Q: What is the target, and what is the starting design?

A: The target is a Flavobacteriaceae response regulator, possibly just one domain of it: MGKIAIIDDNLFFRKITFHLLKKTGVTEDNILMFENGKEAFEYIIKNIKNKNLLPELILLDLNMPIVTGWKFLSLFRIVNEKHNYNPQIYILTSSVDHKDISRAKSIHEVNGYLIKPIKTNDLNDLLKKSELKINVPE

The starting design is a 79-residue minibinder: MSEEDVEEERFEELDEDGNPVTRVVIEGPKFEVVLYYYPKKNSAEVFIIRNYKLNILEIKASSVDEAIKKVYKYIKENQ

The structures and binding effects described here are all computed, and none is measured.

Q: How does the binder sit?

A: Its sheet lies across a mostly helical surface. Binder Val25, Val34, Phe47 and Ile49 cover a hydrophobic patch that includes target Phe41, Leu75 and Ile78. Binder Leu54 packs around target Phe41 and makes backbone hydrogen bonds with target Lys38 and Glu42. Binder Glu45 and Glu32 form salt bridges with target Lys71 and Lys82, respectively.

Q: True or false: compared with this first parent sequence, E45D/Y52L/I56F changes binding very little.

A: False; predicted binding deteriorates. Binder Asp45 keeps its salt bridge, but Leu52 loses the tyrosine's contact with target Ile45, and Phe56 loses target Lys38. Packing on target Ile78 and Lys71 also thins, which may outweigh a new salt bridge from binder Glu16 to target Arg103.

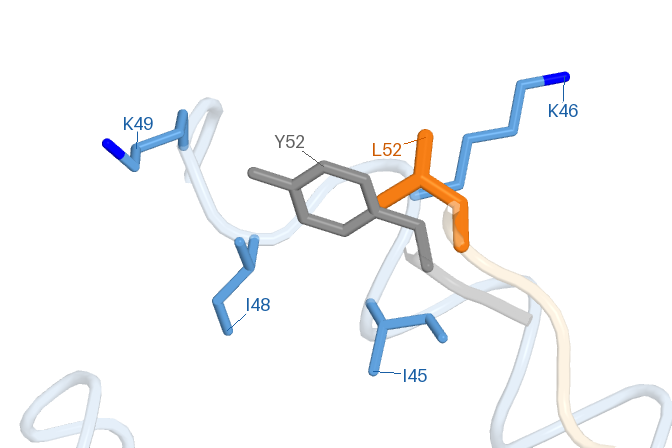
Y52L near target Ile45 and Lys46, with the old side chain gray, the new one orange and target residues blue. Each close-up shows one of several predicted models, with close polar atoms joined by dashes; the description keeps to bonds found in a majority of the models.

Q: Evaluate Y36W/Y52G against the parent sequence.

A: It probably underperforms in the predictions. On strand 3, the binder's larger Trp36 keeps target Lys71 and adds Ser74. Loop residue Gly52, however, has no side chain to replace the ring that lay on target Ile45 and Lys46, a plausible cost.

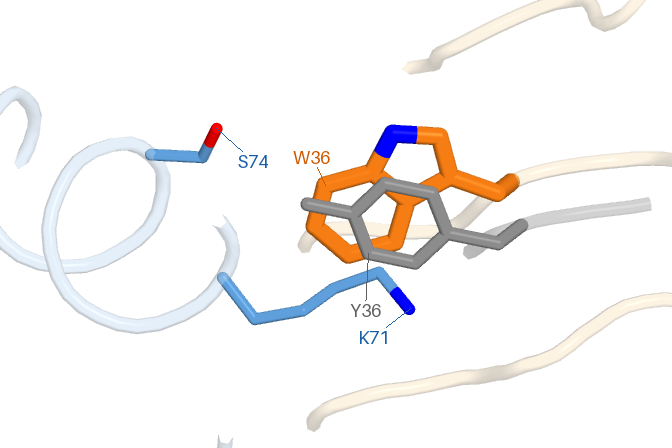
Y36W beside target Lys71 and Ser74.

Q: Does Y36W/I56V leave binding better or worse?

A: Neither; modelled binding looks about equal. Binder Trp36 again reaches target Ser74, while the shorter Val56 keeps target Ile66 but loses Lys38, and some packing on target Ile78 goes. Since tryptophan is tolerated here, glycine looks the likelier cause of the previous decline.

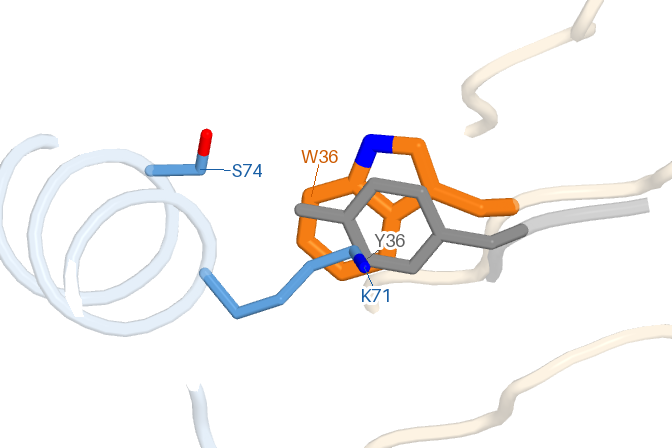
Y36W with target Lys71 and Ser74.

Q: Does E45I/I56M reduce the binder's hold on the target?

A: Yes, the predicted hold is reduced. On strand 4, the binder's uncharged Ile45 cannot pair with target Lys71. Met56 keeps the old contacts, but nearby Leu54 loses some packing and its hydrogen bond with target Glu42. Either loss could matter.

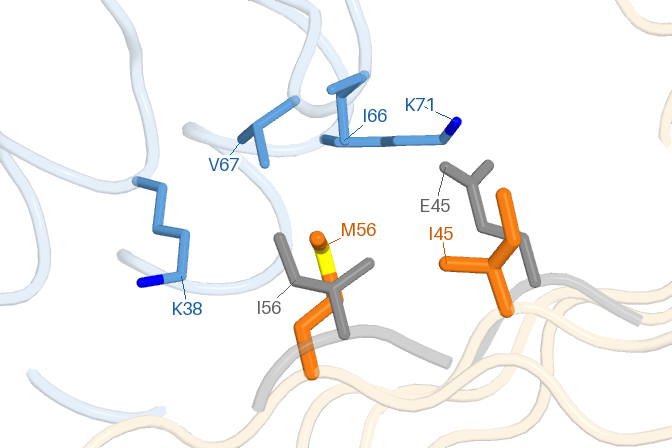
I56M and E45I near target Lys38, Ile66 and Lys71.

Q: True or false: E16A/F47L changes binding very little.

A: True, as predicted. Binder loop position 16 has no steady contact either way. On strand 4, Leu47 keeps target Lys71 and Leu75 but loses Val67, while binder Ile49 picks up target Leu75, perhaps compensating.

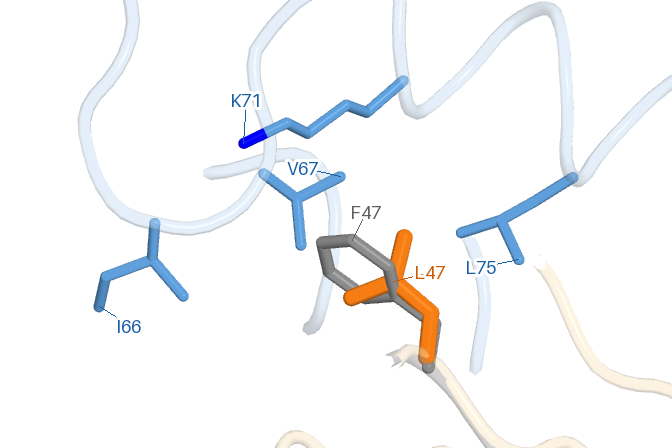
F47L near target Val67, Lys71 and Leu75.

Q: How does E27N/Y36R/Y52K/K53E compare with the parent sequence?

A: It probably underperforms by a wide margin, and no reliable bound arrangement is predicted. The binder trades aromatic rings that lay against target Lys71 and Lys46 for positive side chains. Repulsion is plausible, though no substitution is isolated.

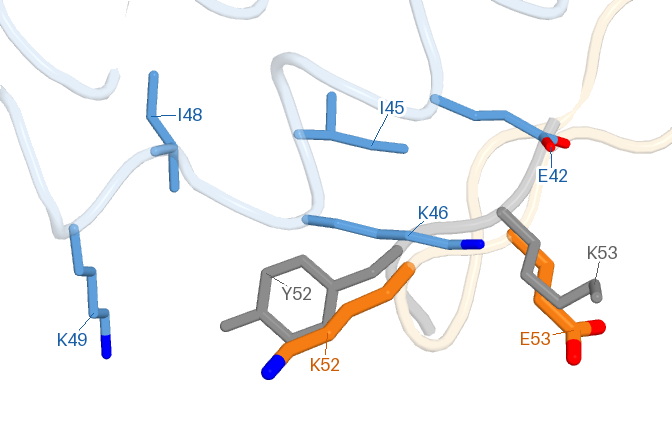
Y52K and K53E near target Glu42, Ile45 and Lys46, with the candidate laid onto the earlier design's pose.

Q: Tell me whether E27R/Y36W/K40L/K53R leaves binding better or worse.

A: Better, by prediction. On strand 2, binder Glu27 sat near the like-charged target Glu81, and Arg27 now forms a salt bridge with it. Trp36 adds target Ser74, Leu40 has no steady contact, and Arg53 only grazes the target. The charge reversal is an attractive explanation, although it is not tested alone. This candidate becomes the parent sequence.

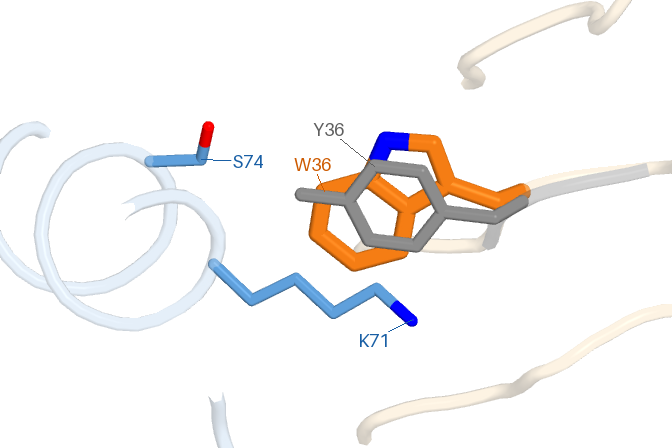
Y36W against target Lys71 and Ser74.

Q: Does E32D/I49E/L54F weaken the hold?

A: Yes, the predicted hold is greatly reduced, with no dependable placement on the target. Binder Glu49 puts a charge where isoleucine met target Phe41 and Ile78. Phe54 may crowd the leucine's site, and the shorter Asp32 may struggle to reach target Lys82.

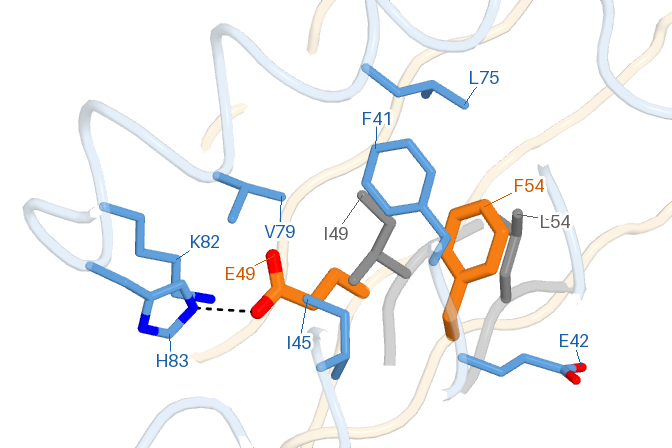
L54F and I49E near target Phe41, Glu42 and Leu75.

Q: True or false: V34M/E45S/Y52I/I56Q makes little difference to binding.

A: False; predicted binding deteriorates sharply, and the binding position becomes uncertain. The binder gives up its charge partner for target Lys71 and its ring on target Ile45. It also lengthens the side chain over target Leu75 and puts a polar one by target Ile66. Any of these could contribute.

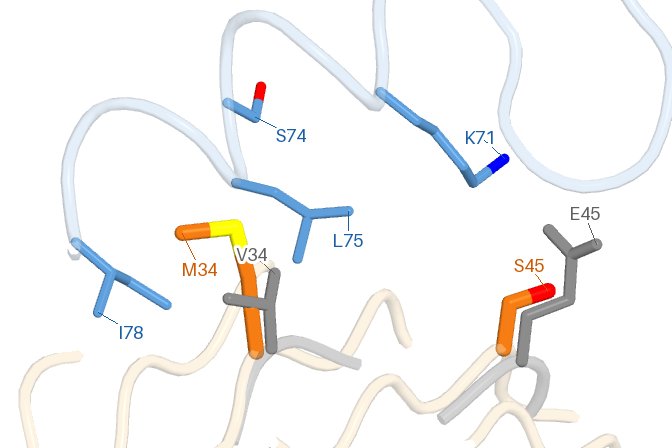
V34M and E45S near target Lys71, Leu75 and Ile78.

Q: Evaluate R23M/F47L against the parent sequence.

A: It probably underperforms, and the computed gap is large. Binder position 23, on strand 2, only brushes the target before and after. Leu47 keeps target Leu75 but loses Lys71. These modest changes do not fully explain the drop, especially as F47L was tolerated in an earlier background.

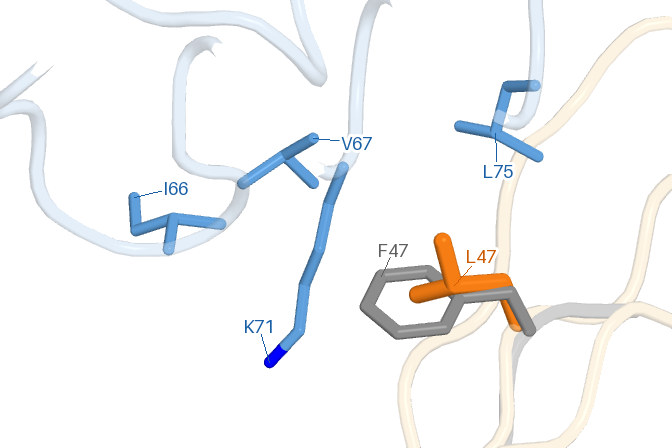
F47L near target Lys71 and Leu75.

Q: Is binding better or worse with E32I/E58N/V64A?

A: Better, in the prediction. Binder Ile32, on strand 3, gives up the salt bridge with target Lys82 and most of its contact with Ile78. Meanwhile binder Val25 regains packing on target Ile78, and Arg27 hydrogen-bonds to that residue's backbone, so strand 2 may sit more snugly. Positions 58 and 64 make no steady contact. All three substitutions enter the parent sequence.

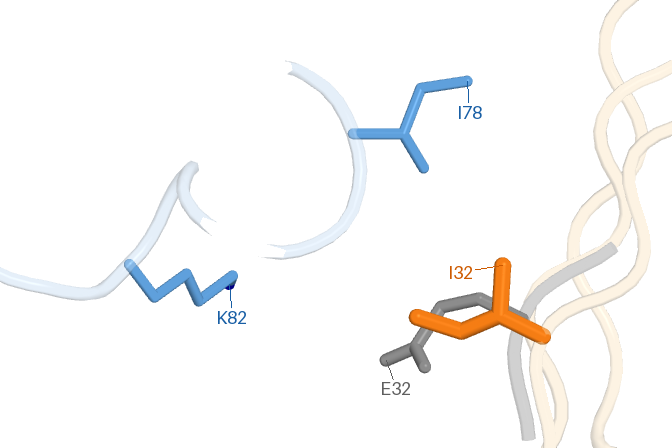
E32I beside target Ile78 and Lys82.

Q: Does E16R/E45L/Y52F/L54I loosen the binder's hold?

A: Yes, the modelled hold is much weaker. Binder Arg16 gains a salt bridge with target Asp100, and Phe52 packs as tyrosine did. But Leu45 merely packs on target Lys71 without balancing its charge, and the β-branched Ile54 loses the backbone hydrogen bond with target Lys38. Those losses may dominate.

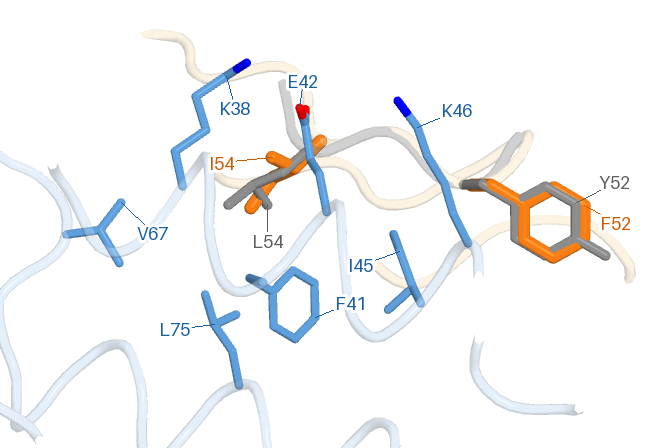
L54I and Y52F near target Lys38, Phe41, Ile45 and Lys46.

Q: True or false: E16G/V34Y/F47M/L54W changes binding very little.

A: False; predicted binding falls steeply, and no convincing complex emerges. Binder Val34 sat on target Leu75 and Ile78, and Leu54 against target Lys38, Phe41 and Glu42. Large rings may not fit there, though their effects cannot be separated from the other substitutions.

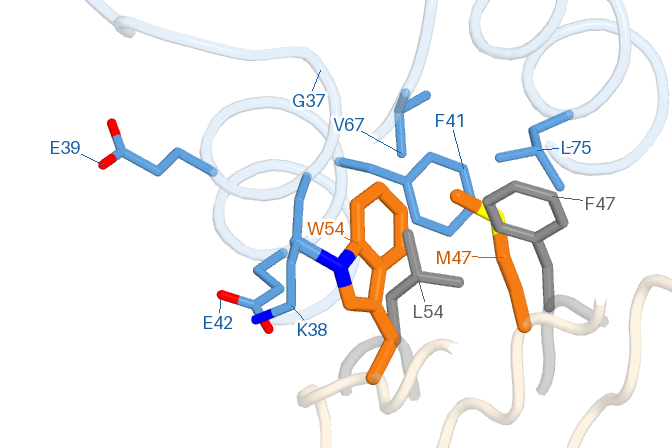
L54W and F47M near target Lys38, Phe41 and Leu75.

Q: How does W36H/E45K measure up to the parent sequence?

A: It probably underperforms, falling far behind in the predictions. Binder His36 hydrogen-bonds to target Lys71 but no longer reaches Ser74. Lys45 replaces the salt-bridging glutamate with a charge like that of target Lys71, which is likely unfavorable.

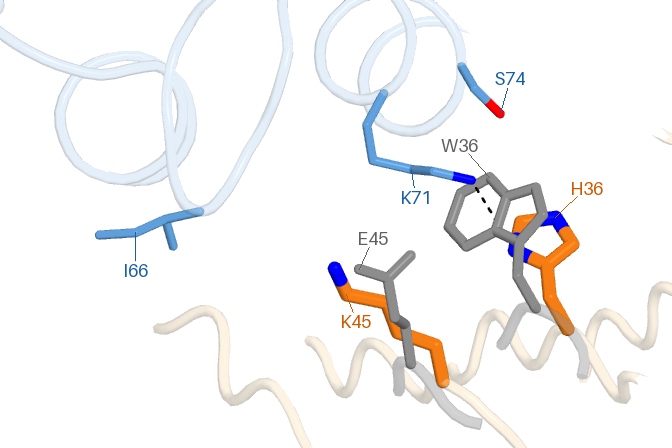
W36H and E45K near target Ile66, Lys71 and Ser74.

Q: Does F47Y/I56L leave binding better or worse?

A: Neither; computed binding looks about equal. Binder Tyr47 keeps an aromatic ring on target Lys71 and Leu75, and Leu56 adds target Val67 to its Ile66 contact. Both preserve the original chemistry, which may explain the tolerance. The parent sequence stays.

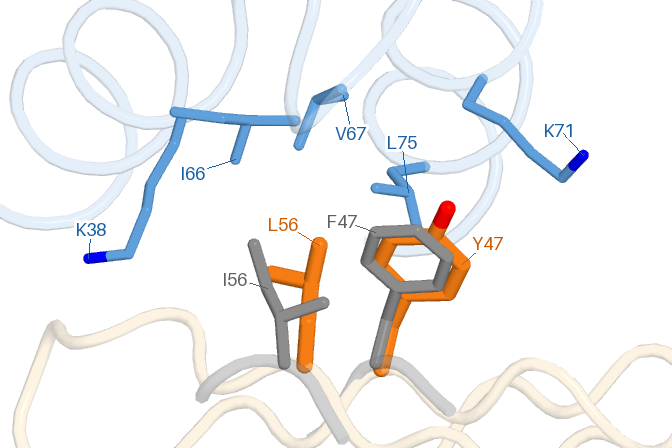
F47Y and I56L near target Ile66, Val67, Lys71 and Leu75.

Q: Does E45Y/F47L/Y52F/R53Y reduce the hold?

A: Yes, the predicted hold drops greatly. Binder Tyr45 hydrogen-bonds to the backbone of target Ile66 but forfeits the salt bridge, and Leu47 loses target Lys71. Binder Arg27 and Val34 also let go of target Ile78. Phe52 keeps its contacts and Tyr53 gains target Lys46, apparently without compensating.

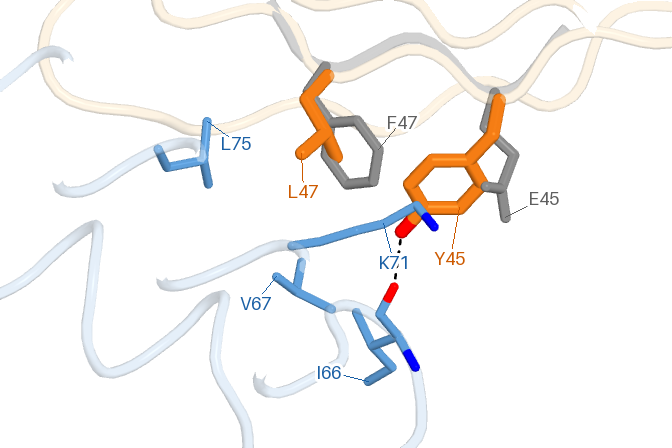
F47L and E45Y near target Ile66, Lys71 and Leu75.

Q: True or false: M1F/I56V changes binding very little.

A: False; predicted binding improves. Binder position 1 has no steady contact either way, and Val56, on strand 5, packs on target Ile66 just as isoleucine did. The contacts do not explain the gain. This candidate becomes the parent sequence.

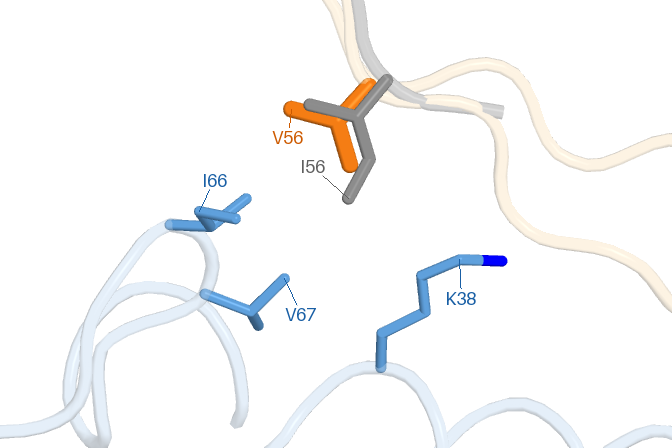
I56V near target Lys38, Ile66 and Val67.

Q: Evaluate E16H/F47W/Y52R/L54W against the parent sequence.

A: It probably underperforms by far, with no trustworthy bound structure predicted. Binder Trp47 and Trp54 add bulk where phenylalanine and leucine already packed on target Leu75, and Arg52 brings positive charge toward target Lys46. Crowding and repulsion are both plausible.

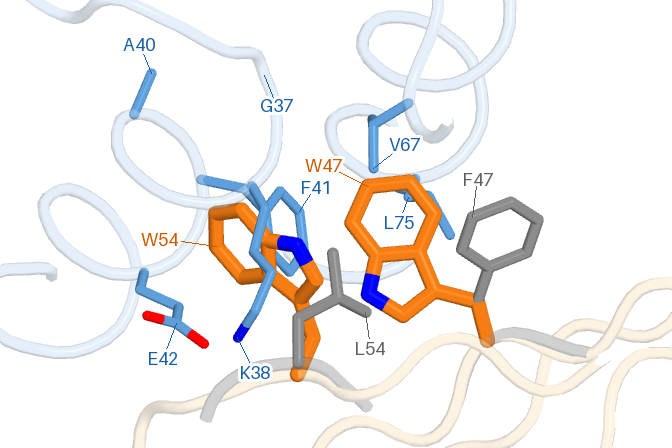
L54W and F47W near target Phe41, Val67 and Leu75, with the candidate laid onto the earlier design's pose.

Q: Which design is best overall?

A: The one carrying M1F/E27R/E32I/Y36W/K40L/K53R/I56V/E58N/V64A, which has a confidently modelled interface and is predicted to bind far better than the start: FSEEDVEEERFEELDEDGNPVTRVVIRGPKFIVVLWYYPLKNSAEVFIIRNYRLNVLNIKASSADEAIKKVYKYIKENQ

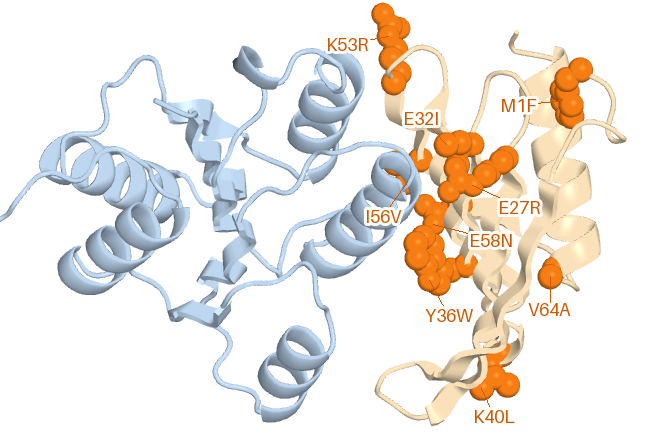
The whole final complex, with the target pale blue, the binder pale orange and side chains that differ from the start as orange spheres.

Q: What does this target want from a binder?

A: The predictions favor compact hydrophobic side chains over target Phe41, Leu75 and Ile78, supplied by binder Val25, Val34, Ile49 and Leu54, the last also making backbone hydrogen bonds. They favor aromatic rings along the target's lysines: binder Trp36 and Phe47 or Tyr47 on target Lys71, and binder Tyr52 on target Ile45 and Lys46. Valine, isoleucine or leucine at binder position 56 suits target Ile66.

They also favor complementary charges, with binder Glu45 facing target Lys71 and binder Arg27 facing target Glu81, while the salt bridge to target Lys82 appears dispensable. They argue against bulky rings at binder positions 34 and 54, charge at 49, and positive side chains facing target lysines. Every candidate that replaces binder Glu45, Tyr52 or Leu54 is predicted to bind worse, but each carries other substitutions too, so the case for keeping those residues remains an inference.